The target was a DinB superfamily protein from Planctomycetia.

Target sequence: MSQRLRDALDSLRFARAYSLPLIDSFAPDEWFTMPPGGVTHLAWQVGHLAMAQYRMCIERVRGVRPEDAELIAPDVLALFVRESVPDPDPGRYPNPAELRAVLDRVNERVLADLADWPDADLDGPPAMTSHKYAKTKLECVRWCAAHEMLHAGQIGLLRRMLGRPALW

Starting minibinder sequence: NIKKKLKKILKKAFKIGKKLIKAKAKDKKDSKNKKELKKLEKELKKLIKELKKIYKDDGDDDGEDLYSIVLNYLKELLAYIKDN

Predicted complex (target, then binder):
Amino acid sequence: MSQRLRDALDSLRFARAYSLPLIDSFAPDEWFTMPPGGVTHLAWQVGHLAMAQYRMCIERVRGVRPEDAELIAPDVLALFVRESVPDPDPGRYPNPAELRAVLDRVNERVLADLADWPDADLDGPPAMTSHKYAKTKLECVRWCAAHEMLHAGQIGLLRRMLGRPALW
Amino acid sequence: NIKKKLKKILKKAFKIGKKLIKAKAKDKKDSKNKKELKKLEKELKKLIKELKKIYKDDGDDDGEDLYSIVLNYLKELLAYIKDN
Repeated sequence: MSQRLRDALDSLRFARAYSLPLIDSFAPDEWFTMPPGGVTHLAWQVGHLAMAQYRMCIERVRGVRPEDAELIAPDVLALFVRESVPDPDPGRYPNPAELRAVLDRVNERVLADLADWPDADLDGPPAMTSHKYAKTKLECVRWCAAHEMLHAGQIGLLRRMLGRPALW
Repeated sequence: NIKKKLKKILKKAFKIGKKLIKAKAKDKKDSKNKKELKKLEKELKKLIKELKKIYKDDGDDDGEDLYSIVLNYLKELLAYIKDN
């Protein structure tokens, strides 16, 4: 494993280590609660993180495989697109345990797949669609870590807006 | 209305993906299997054509909108068939 790949994977691990205490601080019945004037809830944030990591670190690195539906189903991907409006009705979504499991297994698969990834291929363009912030496969992986930190900030703010003290 | 059409195309693509897994598990030289793979390819091309008729002014090149997700999923399934 090259140093730059190791550094990118360490960034993914750091971002997840940062976000999980925030996520795990919510009780399951709080996952769909939106603060007054709110535009998000935890269930959407978790699903969006899983969708984004699949798209940045699997799809853009190696392309889609039909078997990926067992990592994250296409209808789950569609629930958490950037322009979707979080719905407070829990019946619109997988339950919190299912969302947590998707988040975990996508991350586990990403770390396993990239551990052996050829360093020279990381300079190549994303497998299918380029991204405005990431023009190489390596940049896609790096952006995914940054994106998770951005959402960790939103989750922290959400937690405070629901009347919880800051964790850090 | 547009989001409903996009979700419907995605459901059809998911069903095609399941059939593709089964077809890829079979002998590539089997004439019945070759016929199934060609059928799936034709269905994917039809869905891409249908998708392109849908209004696509969601305008963002980050690729995380529903239209982009559906389009990429279809294109990548089509590439997956051709890659073998």

All structures and binding outcomes described here were predicted by computation, not measured.

It seemed from the prediction that I21R+I69A, when placed in the starting sequence, was unfavorable to binding. Binder Ile21 had rested against target Pro66, and binder Ile69 against target Arg55. The mutant could not be placed reliably on the target and was dropped. Lost nonpolar packing was a plausible cause, though neither replacement was tested alone.

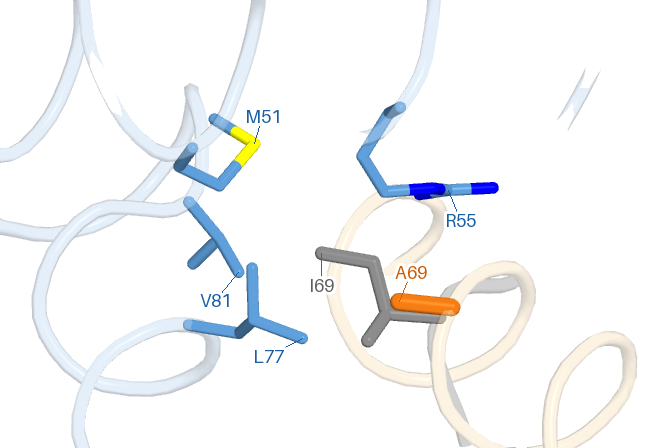
I69A laid onto the earlier pose, with the old side chain gray, the new one orange, and target Met51, Arg55, Leu77 and Val81 blue. These views use one predicted model apiece and draw its polar contacts as dashes; the text follows the consensus of the predictions, so the two can differ.

The next mutant evaluated was L10Y, predicted to be about as tight a binder as the parent sequence. Binder Leu10 had touched target Pro74, whereas the larger tyrosine also reached target Leu77 and Ala78, and binder Lys3 gained a hydrogen bond to the backbone of target Glu83. The added contacts brought no evident benefit, so leucine stayed.

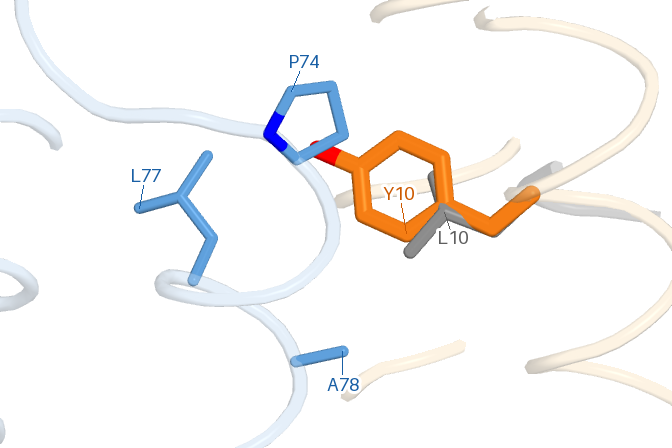
L10Y with target Pro74, Leu77 and Ala78.

What N72L did to predicted binding was weaken it. Binder Asn72 had formed a hydrogen bond with target Thr129, and the mutant had no dependable pose. Leucine is similar in size but lacks the amide, suggesting that this site needed a hydrogen-bonding side chain. Asparagine was retained.

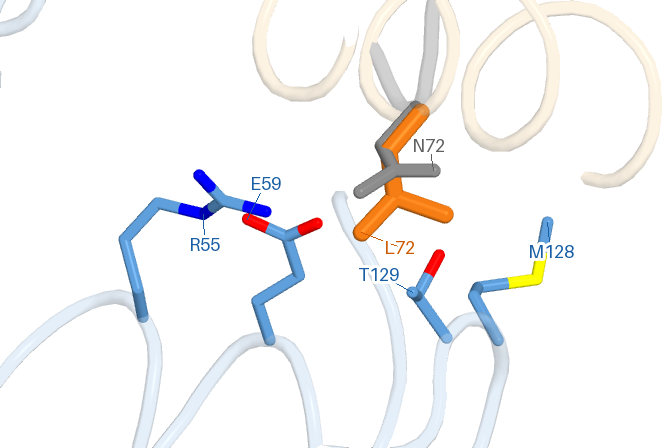
N72L laid onto the earlier pose, with target Arg55, Glu59, Met128 and Thr129.

For the L66M+E76R mutant, computed binding deteriorated. Binder Leu66 had lain against target Ala78 while its backbone hydrogen-bonded to target Glu83, and binder Glu76 had contacted target Val64. The mutant's position was too uncertain to show which replacement did the harm, and both were discarded.

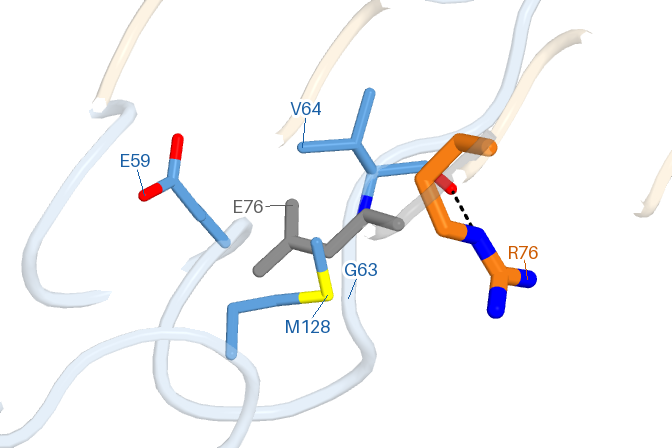
E76R with target Glu59, Gly63, Val64 and Met128.

The E64D+E76D mutant was expected to show weaker binding than the parent sequence. Binder Glu64 had formed salt bridges with target Arg55 and Arg60, while binder Glu76 had met target Val64. Aspartate keeps the charge but is one methylene shorter, so reach may have mattered, although no trustworthy pose emerged to confirm this. The pair was rejected.

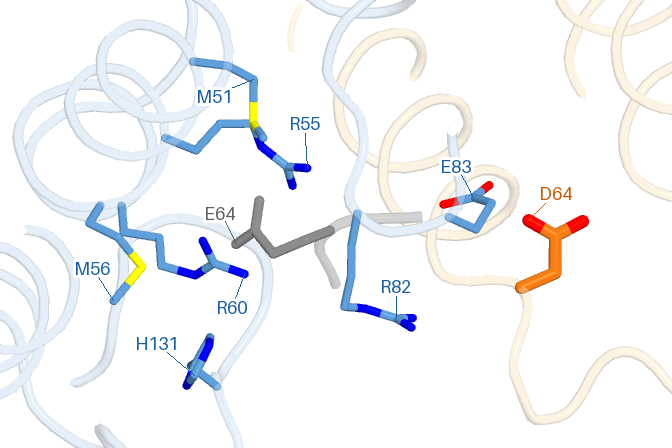
E64D laid onto the earlier pose, with target residues including Arg55, Arg60 and Arg82.

The F14M form of the binder was predicted to grip the target far more tightly. Binder Phe14 had contacted target Ala69 and Pro74. Methionine instead lay against target Pro74 and Asp75, and binder Leu10, a turn away on the first helix, now reached that aspartate too. A flexible side chain probably fitted this patch of target helix better than a rigid ring. This mutant became the parent sequence.

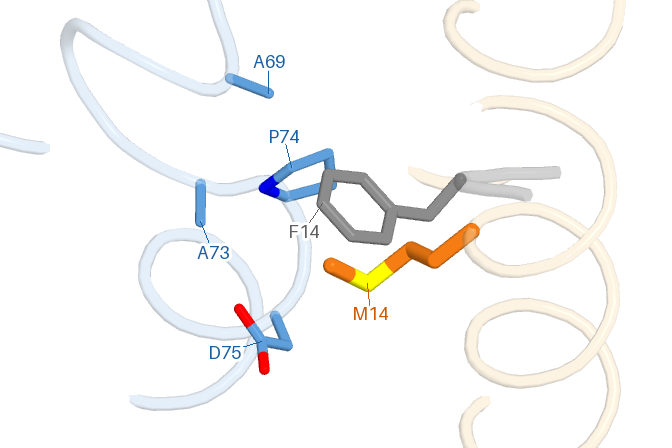
F14M with target Ala69, Ala73, Pro74 and Asp75.

It seemed that Y80I, when placed in the parent sequence, was inconsequential for predicted binding. Isoleucine touched target Pro66 as tyrosine had, suggesting that the aromatic ring was dispensable. Binder Glu76 gained contact with that proline while binder Leu77 lost it. The replacement was not adopted.

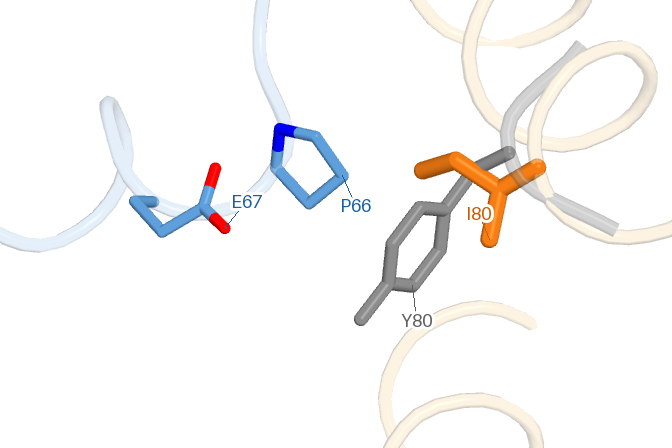
Y80I with target Pro66 and Glu67.

Evaluation of N72E+L77I gave a far looser predicted binder than the parent sequence. Binder Asn72 had hydrogen-bonded to target Glu59 and Thr129 and leaned on target Met128. Glutamate kept the methionine contact but lost the hydrogen bonds and set a negative charge beside target Glu59. At binder position 77, isoleucine lost leucine's contact with target Pro66. Either change could have contributed, and neither was kept.

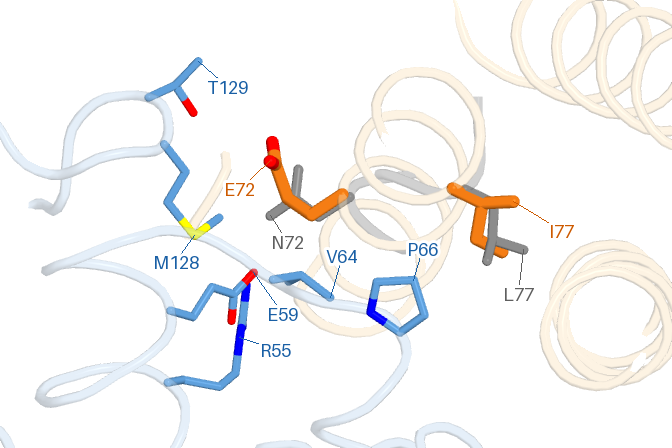
N72E+L77I with target residues including Glu59, Pro66, Met128 and Thr129.

What D65R did to modelled binding was weaken it greatly. Binder Asp65 had formed a salt bridge with target Arg55. Arginine lost this pairing while remaining against target Val81 and Glu83, and the binder shifted. Despite new packing by binder Ile21 and Ile69, binder Met14 left target Asp75, and binder Leu66 and Ser68 lost hydrogen bonds. A long, positive side chain probably fitted poorly near the target's arginines, and it was rejected.

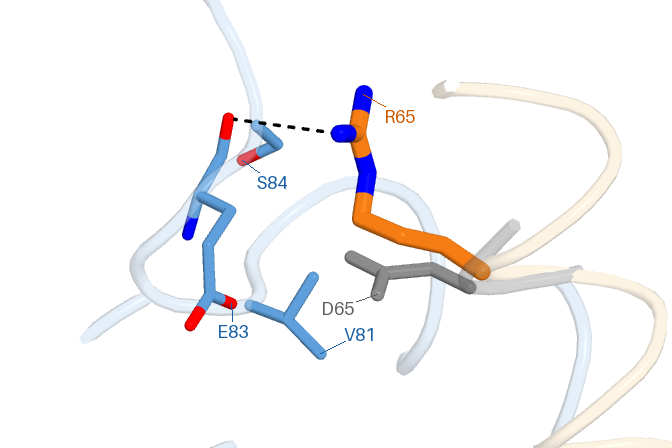
D65R with target Val81, Glu83 and Ser84, the old binder laid onto the new pose.

For the L10Y+D62N mutant, predicted binding deteriorated sharply. Binder Tyr10 kept leucine's contact with target Pro74 and hydrogen-bonded to its backbone, but exchanged target Asp75 for Ala78. Binder loop residue 62 only grazed the target before and after. L10Y had been neutral beside binder Phe14, so the penalty might have reflected either its new neighbor Met14 or the loop's lost charge. The parent sequence stood.

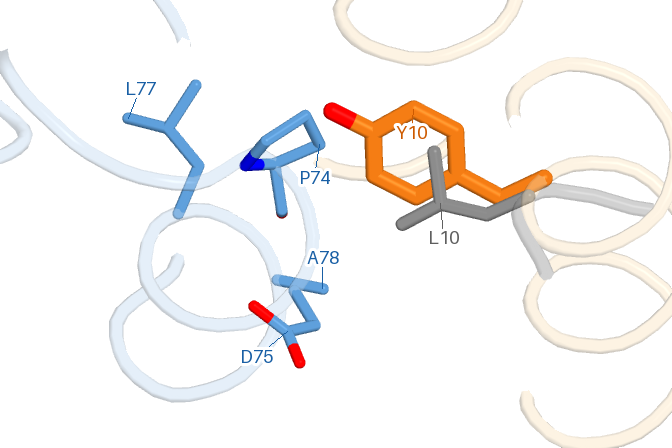
L10Y with target Pro74, Asp75, Leu77 and Ala78.

It appeared that L6Y+S68E was favorable to predicted binding. Binder Ser68 had hydrogen-bonded to target Arg55, whereas the longer, charged glutamate formed salt bridges with target Arg55 and Arg60 and touched target Thr129. Binder Asp61 and Asp65 also gained interactions with target Arg82. Binder residue 6 made no lasting contact in either form, so charge pairing was the likelier explanation, though it was not isolated. Both replacements entered the parent sequence.

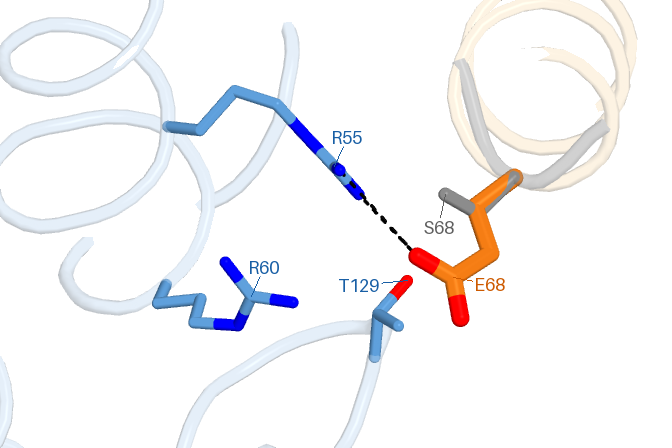
S68E with target Arg55, Arg60 and Thr129.

When L10K+M14N was evaluated, the result was a far looser predicted binder than the parent sequence. Binder Leu10 and Met14 had together covered target Pro74 and Asp75, and with polar side chains in their place, no convincing binding arrangement was found. This suggested that the patch needed nonpolar cover, without showing which position mattered more. The mutant was discarded.

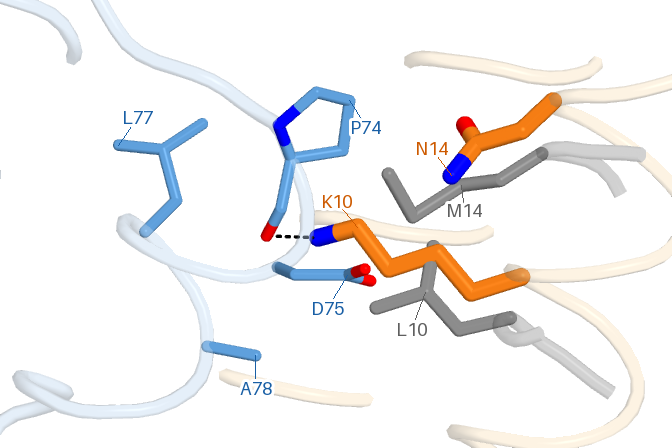
L10K+M14N with target Pro74, Asp75, Leu77 and Ala78.

What E41G+E76G did to computed binding was strengthen it. Binder Glu76 had lain against target Val64, Arg65 and Pro66, whereas glycine only brushed target Val64 and Met128. Binder residue 41, on the second helix, had no stable target contact either way. Binder Ile21 regained target Pro66, but binder Asp61 lost its hydrogen bond to target Arg82, and binder Asp65 its salt bridge to target Arg55. These contacts did not readily explain the gain, especially as glycine usually destabilizes helices. Both replacements were carried forward.

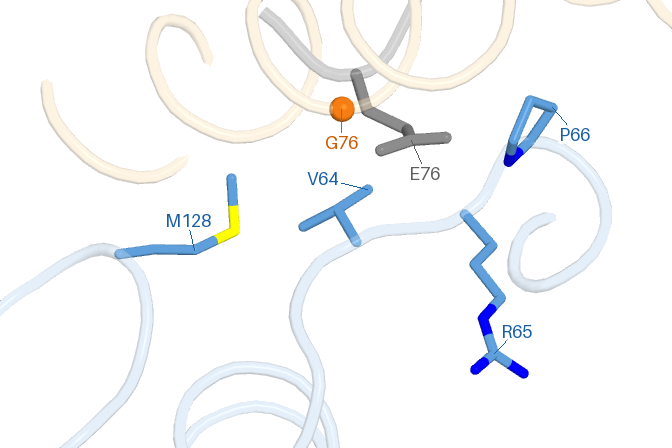
E76G with target Val64, Arg65, Pro66 and Met128.

For the D65N+L77P mutant, modelled binding deteriorated greatly. Binder Asn65 traded the salt bridge with target Arg82 for hydrogen bonds to target Arg55 and Glu83, while binder Pro77 still touched target Pro66. Proline lacks a backbone amide hydrogen and may have disrupted the binder's third helix, but the effects could not be separated. Neither replacement was retained.

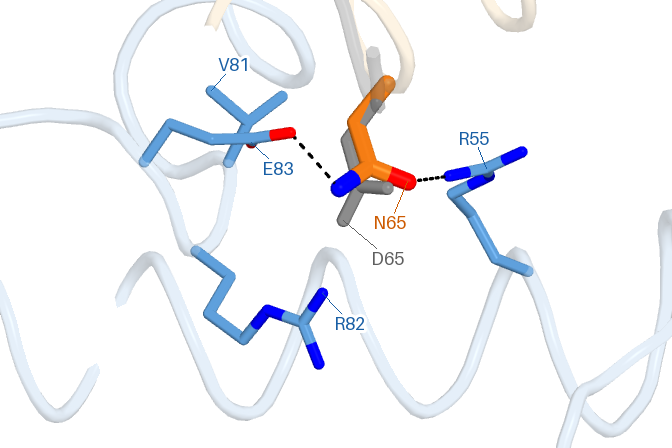
D65N with target Arg55, Val81, Arg82 and Glu83.

The K24M+G63N mutant was expected to show binding on par with the parent sequence. Binder Lys24 had formed a salt bridge with target Glu67, whereas methionine settled against target Pro66, as did binder Leu20. Binder loop residue 63 only skimmed target Glu83 in both forms. New packing may have offset the lost charge pair, or that pair may have mattered little. The parent sequence was kept.

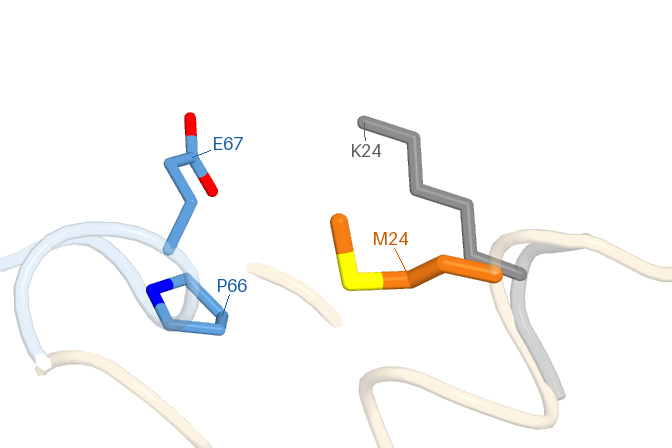
K24M with target Pro66 and Glu67.

The K24Y+D65S form was predicted to grip the target about as tightly as the parent sequence. Binder Tyr24 had no persistent target contact, while binder Ser65 stayed against target Val81 and hydrogen-bonded to target Glu83. The salt bridges to target Glu67 and Arg82 disappeared, as did binder Leu66's backbone hydrogen bond. Relief of repulsion from target Glu83 may have compensated. The pair was not adopted.

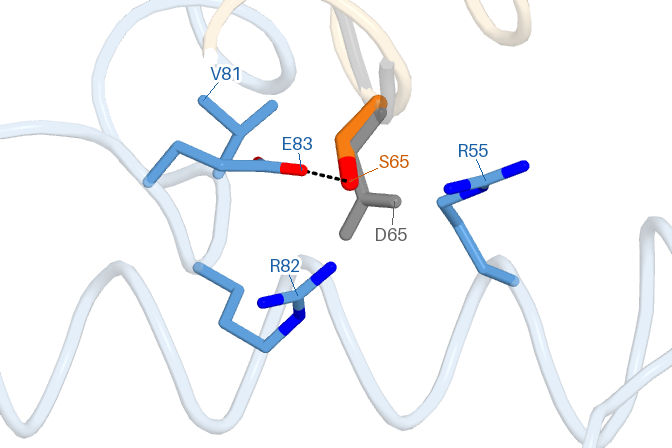
D65S with target Arg55, Val81, Arg82 and Glu83.

It seemed that I16V, when placed in the parent sequence, was inconsequential for predicted binding. Neither side chain at binder position 16 engaged the target consistently, which probably explained why trimming it mattered little. Isoleucine stayed.

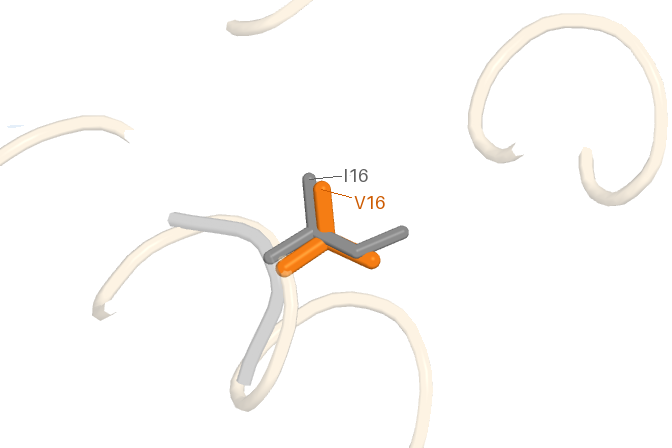
I16V, with no target residue close enough to be drawn.

The best design overall carried L6Y+F14M+E41G+S68E+E76G. It had a confidently modelled interface and was predicted to bind far better than the starting sequence.

Final sequence: NIKKKYKKILKKAMKIGKKLIKAKAKDKKDSKNKKELKKLGKELKKLIKELKKIYKDDGDDDGEDLYEIVLNYLKGLLAYIKDN

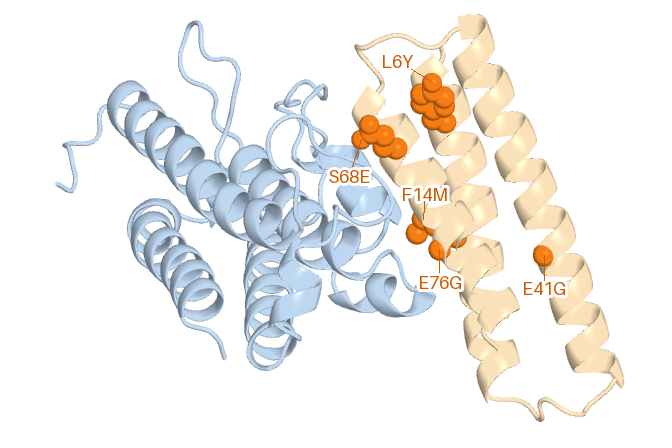
The whole final complex, with the target pale blue, the binder pale orange and the side chains that differ from the start as orange spheres.

The predictions favored a binder that met the target's prolines with nonpolar side chains from its first and third helices. Binder Leu10, Met14 and Tyr73 covered target Pro74, and methionine at position 14 was the only replacement shown to help on its own. Binder Ile21, Leu77 and Tyr80 surrounded target Pro66, with isoleucine tolerated at position 80. Binder Leu66 added packing against target Ala78, and binder Ile69 against target Arg55 and Leu77.

Along the third helix, the predictions also favored matched polar groups: binder Asn72 hydrogen-bonding to target Glu59 and Thr129, a small residue such as aspartate or serine at binder position 65 beside target Val81 to Glu83, and probably glutamate at binder position 68 facing target Arg55. Binder position 76 needed no side chain. The predictions disfavored arginine at binder position 65 and leucine at 72. On the less certain evidence of paired replacements, they also argued against polar residues at binder positions 10 and 14, a negative charge at 72, proline at 77, and loss of the isoleucines at 21 and 69.